Engineer: This site on a Rhodobacterales sulfite reductase mixes hydrophobic side chains with arginines and exposed loop backbone. A binder has to cover the greasy parts while giving the polar groups partners to replace water. The starting point is a 91-residue helical minibinder.

Target: MPRRFTPKVVTANDLLLGDVVWQTADNSWTRNISEAEYLDDEDTANARLSQAESQQSVIVGAYLADAKLGDNGPEPTHFREEFRVSGPSTYANAQQAEASNV

Starting binder: HNSFPSKEEIRRALRKHEAWVRTAYEEYKIAAKEDKEEALEDFEELEKRIENVLRILRRYARELGLEKDYEAFEKEIKNILKAMLEFIESQ

Co-folded model of the target and the binder:
Amino acid sequence: MPRRFTPKVVTANDLLLGDVVWQTADNSWTRNISEAEYLDDEDTANARLSQAESQQSVIVGAYLADAKLGDNGPEPTHFREEFRVSGPSTYANAQQAEASNV
Amino acid sequence: HNSFPSKEEIRRALRKHEAWVRTAYEEYKIAAKEDKEEALEDFEELEKRIENVLRILRRYARELGLEKDYEAFEKEIKNILKAMLEFIESQ
Repeated sequence: MPRRFTPKVVTANDLLLGDVVWQTADNSWTRNISEAEYLDDEDTANARLSQAESQQSVIVGAYLADAKLGDNGPEPTHFREEFRVSGPSTYANAQQAEASNV
Repeated sequence: HNSFPSKEEIRRALRKHEAWVRTAYEEYKIAAKEDKEEALEDFEELEKRIENVLRILRRYARELGLEKDYEAFEKEIKNILKAMLEFIESQ
């Protein structure tokens, strides 16, 4: 089957902290995927990605990740994207692991 | 408000991104055991994203006189990616 557009969020890594972030509707970056802008229109999603790619002073490695809309906002649709949300590279998990680090 | 990173901030960022890549390697070990073919496809996409990250960090490092730090970082990232691919292929 040809590839079809599925809903997305823009995600990247923080330039300085290296952890996973998501683009908000306010053009800021959050560490909570539930606060990400849900993008169900391909032209909008591509425009938001292009804007993220212009923000290389704050983030790197931006791309569109599949998402679904849950009760509290966007959620991952595949376990590999779940790794990105819940793995040791996320802010929440890094915060737990880094509790003793100044 | 100063948005350009300092030398120390970029030096720390290199270490942080290396740590993130090492974490991704551990996650890909799990993925490869479950589905080798899918892990190979995801690895190719990860490589593309990491190449973009490398280009941006290299630019900051060059501006700040951190070329030696960047070269050590890049070598380690490439070593991790090589080990990751070898692990996936061995499954």

Analyst: All the structures and binding outcomes here are computed, and none is measured. Each variant is compared with the baseline, the best design so far.

Engineer: Binder Y60, on helix 2, rests against target L15. Can I order Y60G without worrying about losing binding?

Analyst: No, predicted binding drops sharply, and no reliable pose emerges. Glycine probably both uncovers the leucine and loosens the helix.

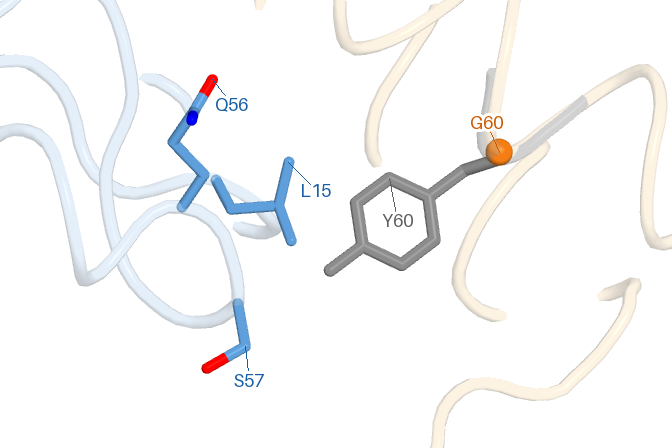
Y60G is overlaid on the earlier pose near target L15, Q56 and S57, with the old side chain gray, the new residue orange and target residues blue. Only one of the repeated predictions is pictured each time, with dashes for its possible hydrogen bonds; only those that persist from model to model count as bonds in the text.

Engineer: On binder helix 1, H17 hydrogen-bonds to the backbone of target D14 and L15 and touches G18, while binder E34 has no steady contact. What would you expect from H17F/E34Y?

Analyst: Much weaker predicted binding, with no dependable pose. Phenylalanine cannot make histidine's hydrogen bonds, a plausible cause, though the two mutations aren't separated.

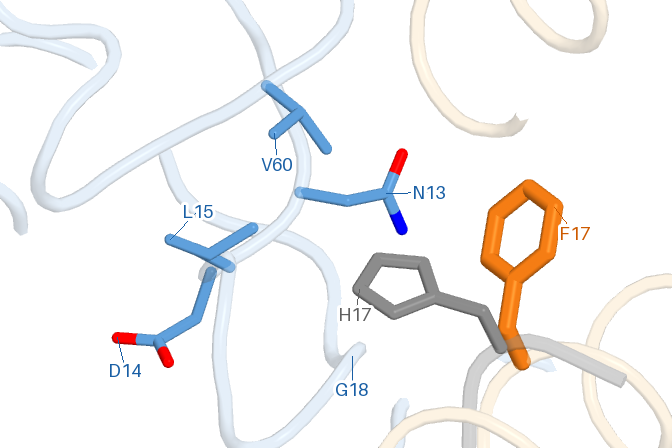
H17F is shown with target N13, D14, L15, G18 and V60.

Engineer: Binder R59, on helix 2, only grazes target Q56. Is R59A harmful or helpful?

Analyst: Neither; it is predicted to be roughly neutral, so the starting design stays. Alanine makes no lasting contact, and binder E38 loses its hydrogen bond to target H78. Neither interaction seems to contribute much.

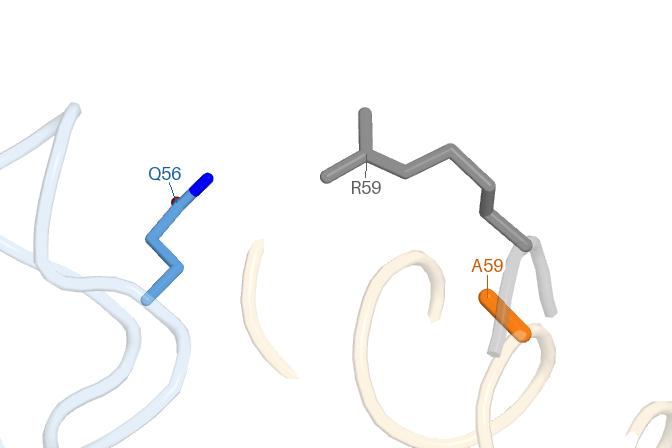
R59A is shown with target Q56.

Engineer: On binder helix 1, E9 lies against target L16, and binder K16 against target L17. True or false: E9Q/K16N would boost affinity.

Analyst: True, predicted affinity goes up, and this becomes the baseline. Both leucine contacts persist, and binder N16 adds a hydrogen bond to the backbone of target L16. Removing charges beside a hydrophobic loop may help, but neither mutation can be credited alone.

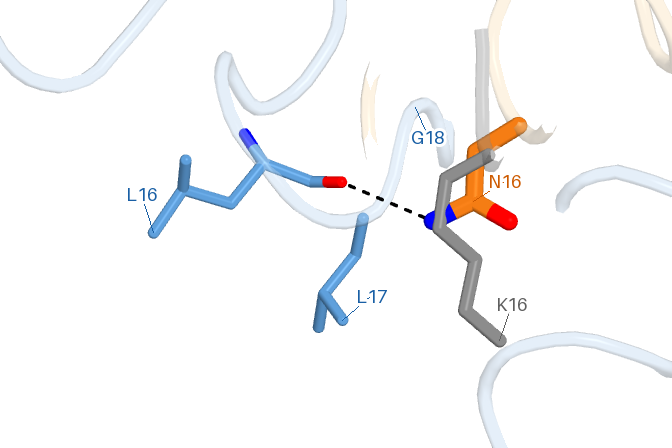
K16N appears beside target L16, L17 and G18.

Engineer: Binder V53, on helix 2, meets target V60. Can I order V53M without losing binding?

Analyst: Yes, binding is predicted to improve, and M53 joins the baseline. It still meets target V60, while binder H17 loses touch with target G18. The longer, flexible side chain may fit the valine better, though it gains no new partner.

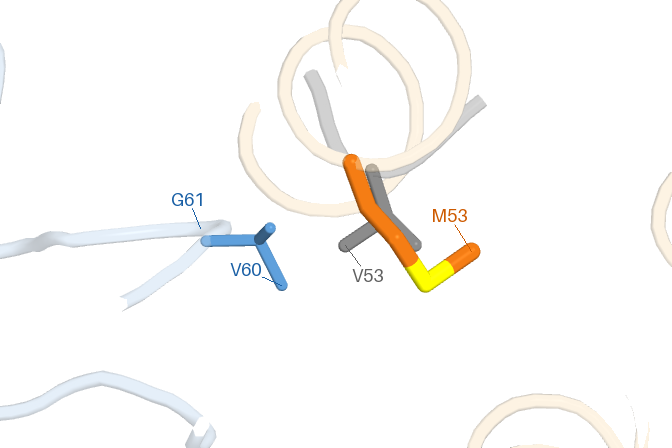
V53M appears with target V60 and G61.

Engineer: Binder H17 still bonds to the backbone of target D14 and L15. What would you expect H17D to do?

Analyst: Weaken binding greatly, by prediction, so histidine stays. The pose shifts, and aspartate only brushes target D14, L15, G18 and V60. Binder I56 moves from target V60 to L15, among other rearrangements. Aspartate is shorter and negatively charged, and probably cannot reproduce histidine's bonding geometry.

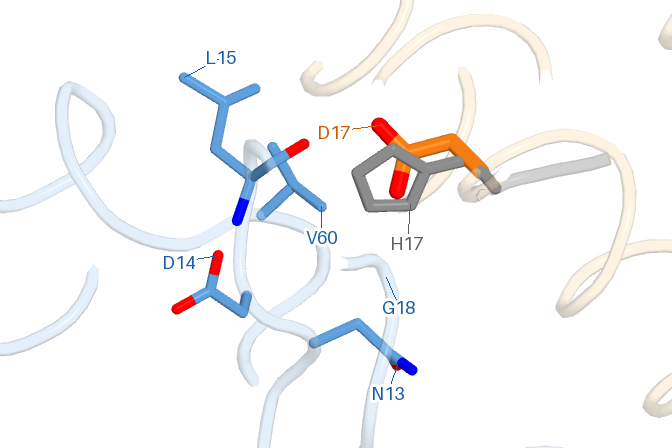
H17D is drawn with target N13, D14, L15, G18 and V60.

Engineer: Binder R49, on helix 2, lies against target G61 and Y63, near the like charge of target R84. Is R49K harmful or helpful?

Analyst: Harmful in the prediction, so it is dropped. Lysine keeps those contacts and the nearby repulsion, and even adds a hydrogen bond to target N13. Binder W20 shifts from target G18 to V20. Arginine's flat end may pack better, but the contacts don't settle it.

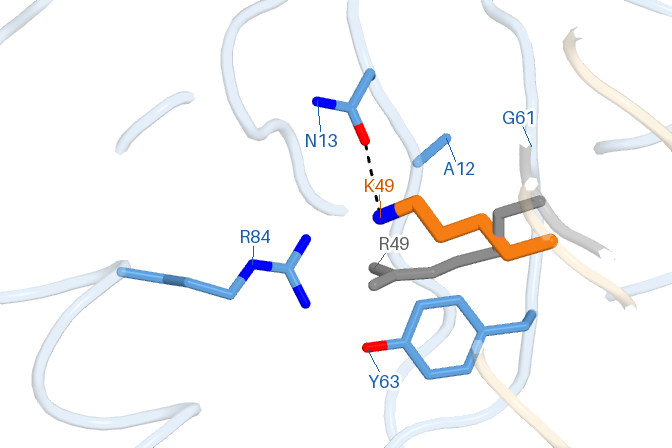
R49K is shown among target A12, N13, G61, Y63 and R84.

Engineer: Binder N2, in the opening loop, skims target S57 and V58. True or false: N2P would boost affinity.

Analyst: False; computed affinity stays level, and the baseline stands. Proline has no steady contact, suggesting a peripheral position. Elsewhere, binder A31 picks up target F79 without evident benefit.

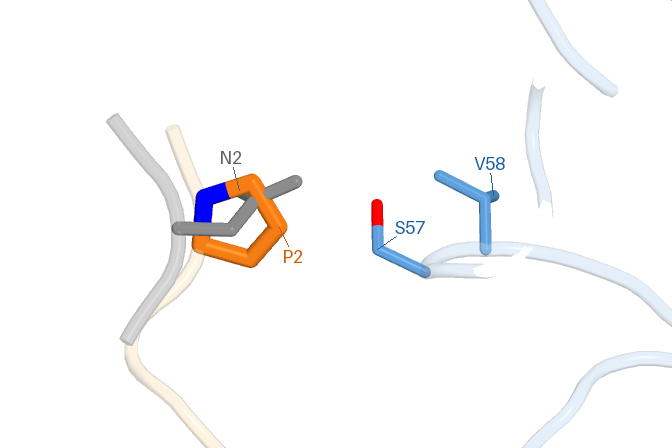
N2P is shown with target S57 and V58.

Engineer: Binder E8, on helix 1, has no steady partner, while H17 holds the backbone of target D14 and L15. Can I order E8D/H17F without losing binding?

Analyst: No, predicted binding falls steeply. Neither new residue keeps a target contact, the pose shifts, and binder N52 loses its hydrogen bond to the backbone of target G61. H17F again has a companion, but together with H17D this points to the lost histidine bonds.

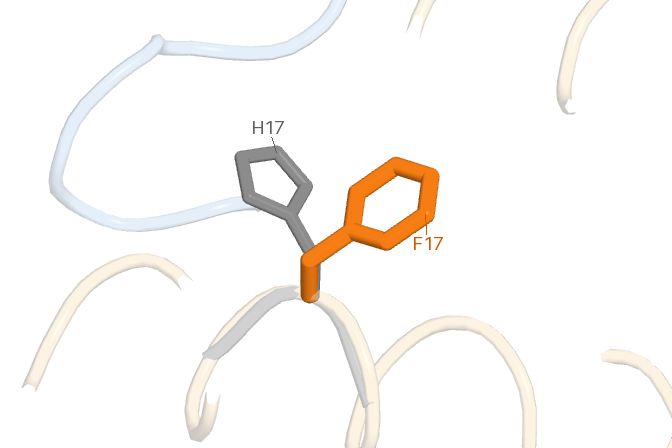
H17F is shown with the old binder laid onto the new pose and no target residue close enough to draw.

Engineer: On binder helix 1, R15 has no stable contact, and N16 bonds to the backbone of target L16 and touches L17. What would you expect R15M/N16F to do to binding?

Analyst: Probably nothing, according to the prediction, so neither is kept. Binder M15 stays unengaged, while F16 gives up the hydrogen bond and lies against target L17 and T90. Either packing compensates or that bond matters little.

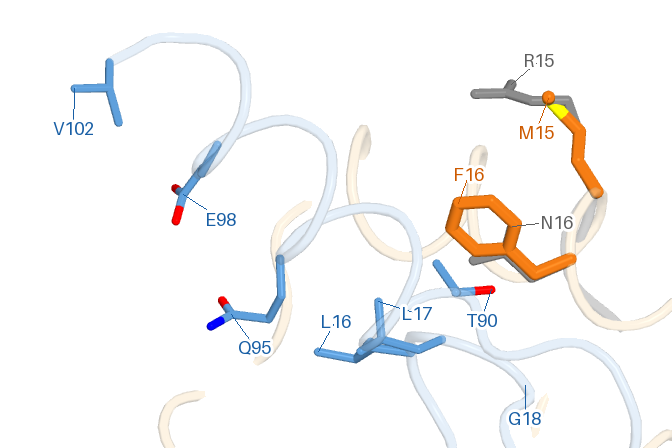
R15M/N16F appears with target L16, L17, G18, T90, Q95, E98 and V102.

Engineer: Further along binder helix 1, T23 just reaches target F83, and binder E27 rests on it. Is T23W/E27Y harmful or helpful?

Analyst: Helpful to predicted binding, and both enter the baseline. Binder W23 spreads over target F83, R84, G87 and P88, and binder Y27 covers target F79, R80 and F83. Broad rings plausibly suit this patch of phenylalanines, arginines and proline, though their separate shares are unknown.

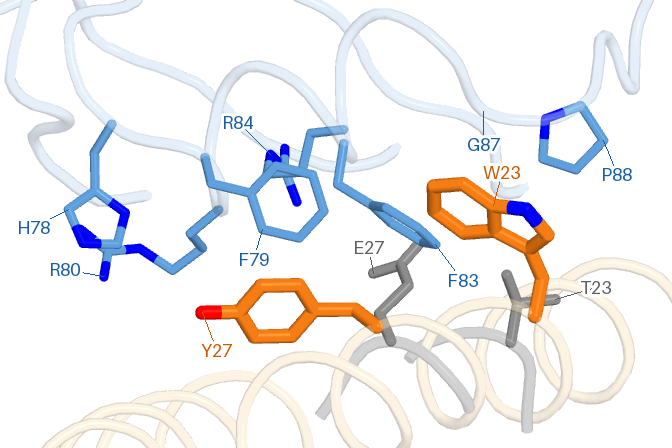
T23W/E27Y is drawn with target H78, F79, R80, F83, R84, G87 and P88.

Engineer: Binder W20, on helix 1, contacts target N13 and V20. Binder F4 in the loop and Y28 on helix 1 have no steady target partners. True or false: F4M/W20A/Y28A would boost affinity.

Analyst: True, modelled affinity rises, and all three carry forward. Binder A20 only grazes target N13 and G18, and binder M4 and A28 remain unengaged. However, binder W23 gains a hydrogen bond to the backbone of target F83 and a contact with S86, while binder E26 reaches F83 too. Removing bulk may let the helix settle, but no single mutation is isolated.

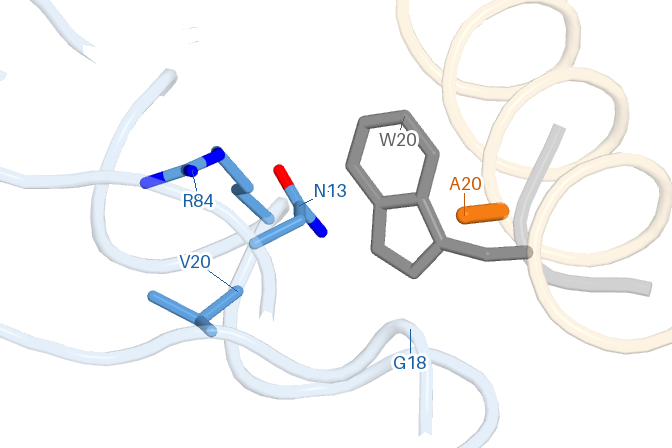
W20A is shown with target N13, G18, V20 and R84.

Engineer: On binder helix 2, D42 forms a salt bridge with target R80, and binder M53 touches target V60. Can I order D42E/M53F without losing binding?

Analyst: No, binding is expected to drop, so the baseline holds. Both residues keep their partners, although binder R59 loses a hydrogen bond to target Q56 and binder R49 is no longer near target R84. The longer acid or the rigid ring may fit less well; the contacts give no clear explanation.

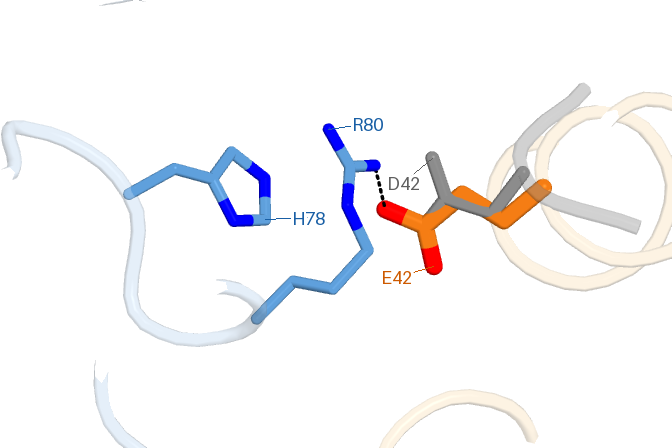
D42E appears beside target H78 and R80.

Engineer: Binder N16 now bonds to the backbone of target L16 and L17 and rests against L17. What would you expect from N16G?

Analyst: Probably no change in modelled binding, so N16 remains. Glycine only skims target L17, G18 and T90, while binder R12 gains contacts with L17 and T90. That may compensate, but as with phenylalanine here, the asparagine's hydrogen bonds look dispensable.

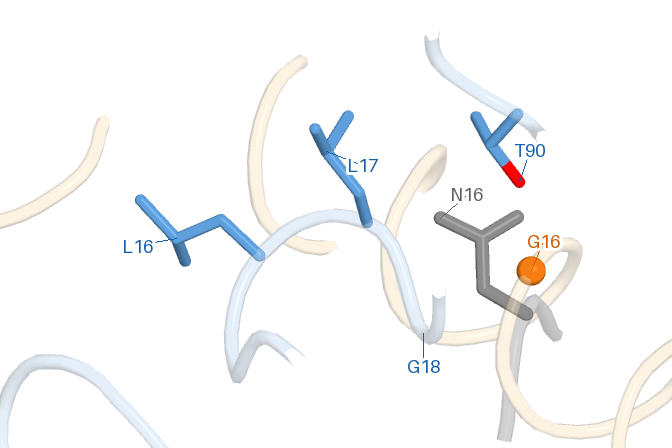
N16G is shown with target L16, L17, G18 and T90.

Engineer: Binder H17 bonds to the backbone of target D14 and L15 and touches G18. Binder W23 bonds to the backbone of target F83 and covers it along with R84, S86, G87 and P88. Is H17Y/W23Y harmful or helpful?

Analyst: Very harmful in the prediction, and neither is kept. Binder Y17 touches target N13, L15, G18 and V60 and retains the D14 bond, but loses the one to L15. Binder Y23 adds a backbone bond to target G87 but gives up R84 and S86. Tyrosine may be too long at the first position or too small at the second.

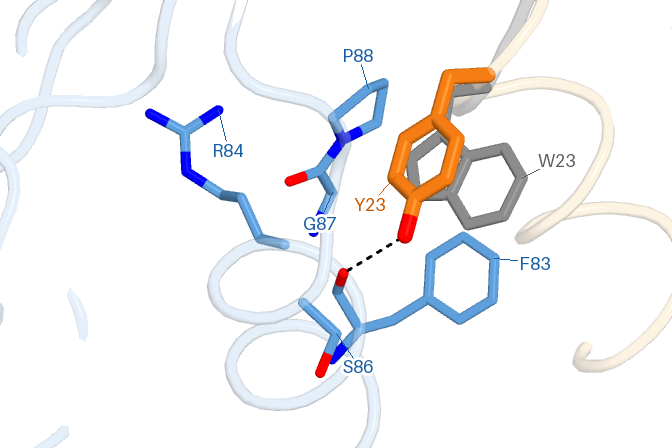
W23Y is drawn with target F83, R84, S86, G87 and P88.

Engineer: On binder helix 1, A13 sits against target L16, and binder A19 lightly brushes target P88. True or false: A13Q/A19S would boost affinity.

Analyst: False; predicted affinity goes far down, and the baseline is unchanged. No trustworthy pose emerges. Glutamine may crowd the leucine, and serine favors helices less than alanine does, but both explanations are inferences.

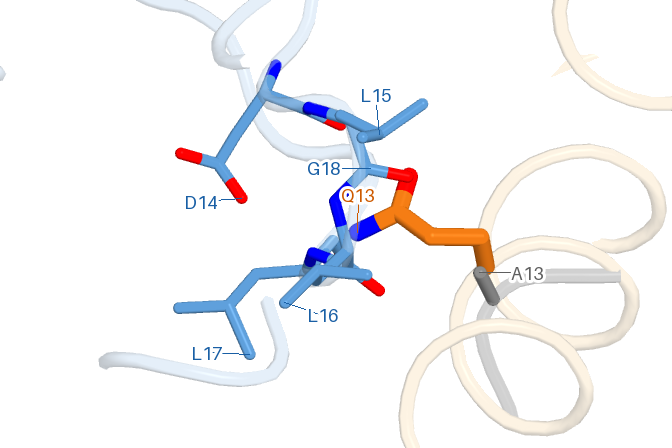
A13Q is overlaid on the earlier pose near target D14, L15, L16, L17 and G18.

Engineer: Which design is best overall?

Analyst: The one carrying F4M/E9Q/K16N/W20A/T23W/E27Y/Y28A/V53M. It is predicted to bind far better than the start, with a confidently modelled interface.

Its sequence: HNSMPSKEQIRRALRNHEAAVRWAYEYAKIAAKEDKEEALEDFEELEKRIENMLRILRRYARELGLEKDYEAFEKEIKNILKAMLEFIESQ

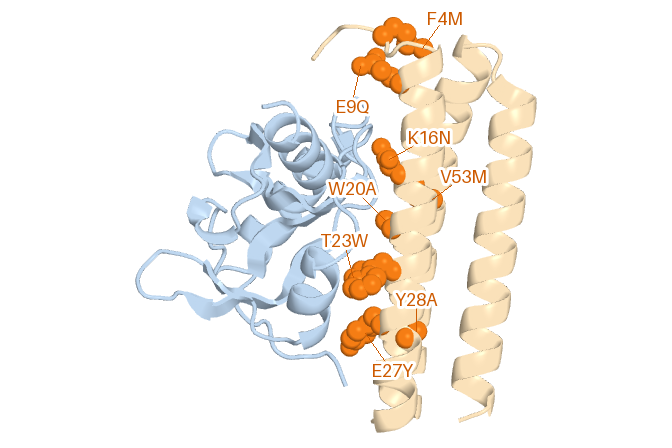
The whole final complex shows the target in pale blue and the binder in pale orange, with side chains that differ from the start as orange spheres.

Engineer: What does this target want from a binder?

Analyst: At the target's leucine loop, the predictions favor histidine at binder position 17, bonding to the backbone of target D14 and L15. They also favor binder Y60 covering target L15 and, less certainly, a small residue at binder 13 against target L16. Around target F83, they favor large aromatics, binder W23 and Y27, in a design with alanines at 20 and 28. On helix 2, they prefer methionine to valine at 53, facing target V60, and arginine to lysine at 49, facing target G61 and Y63. The best design also keeps binder D42 paired with target R80, and has uncharged residues at binder 9 and 16.

Binder positions 2, 15, 16 and 59 tolerate the mutations tried. The predictions argue against replacing H17, stripping Y60 to glycine, and the pairs A13Q/A19S and D42E/M53F. An added hydrogen bond alone is no assurance of better predicted binding.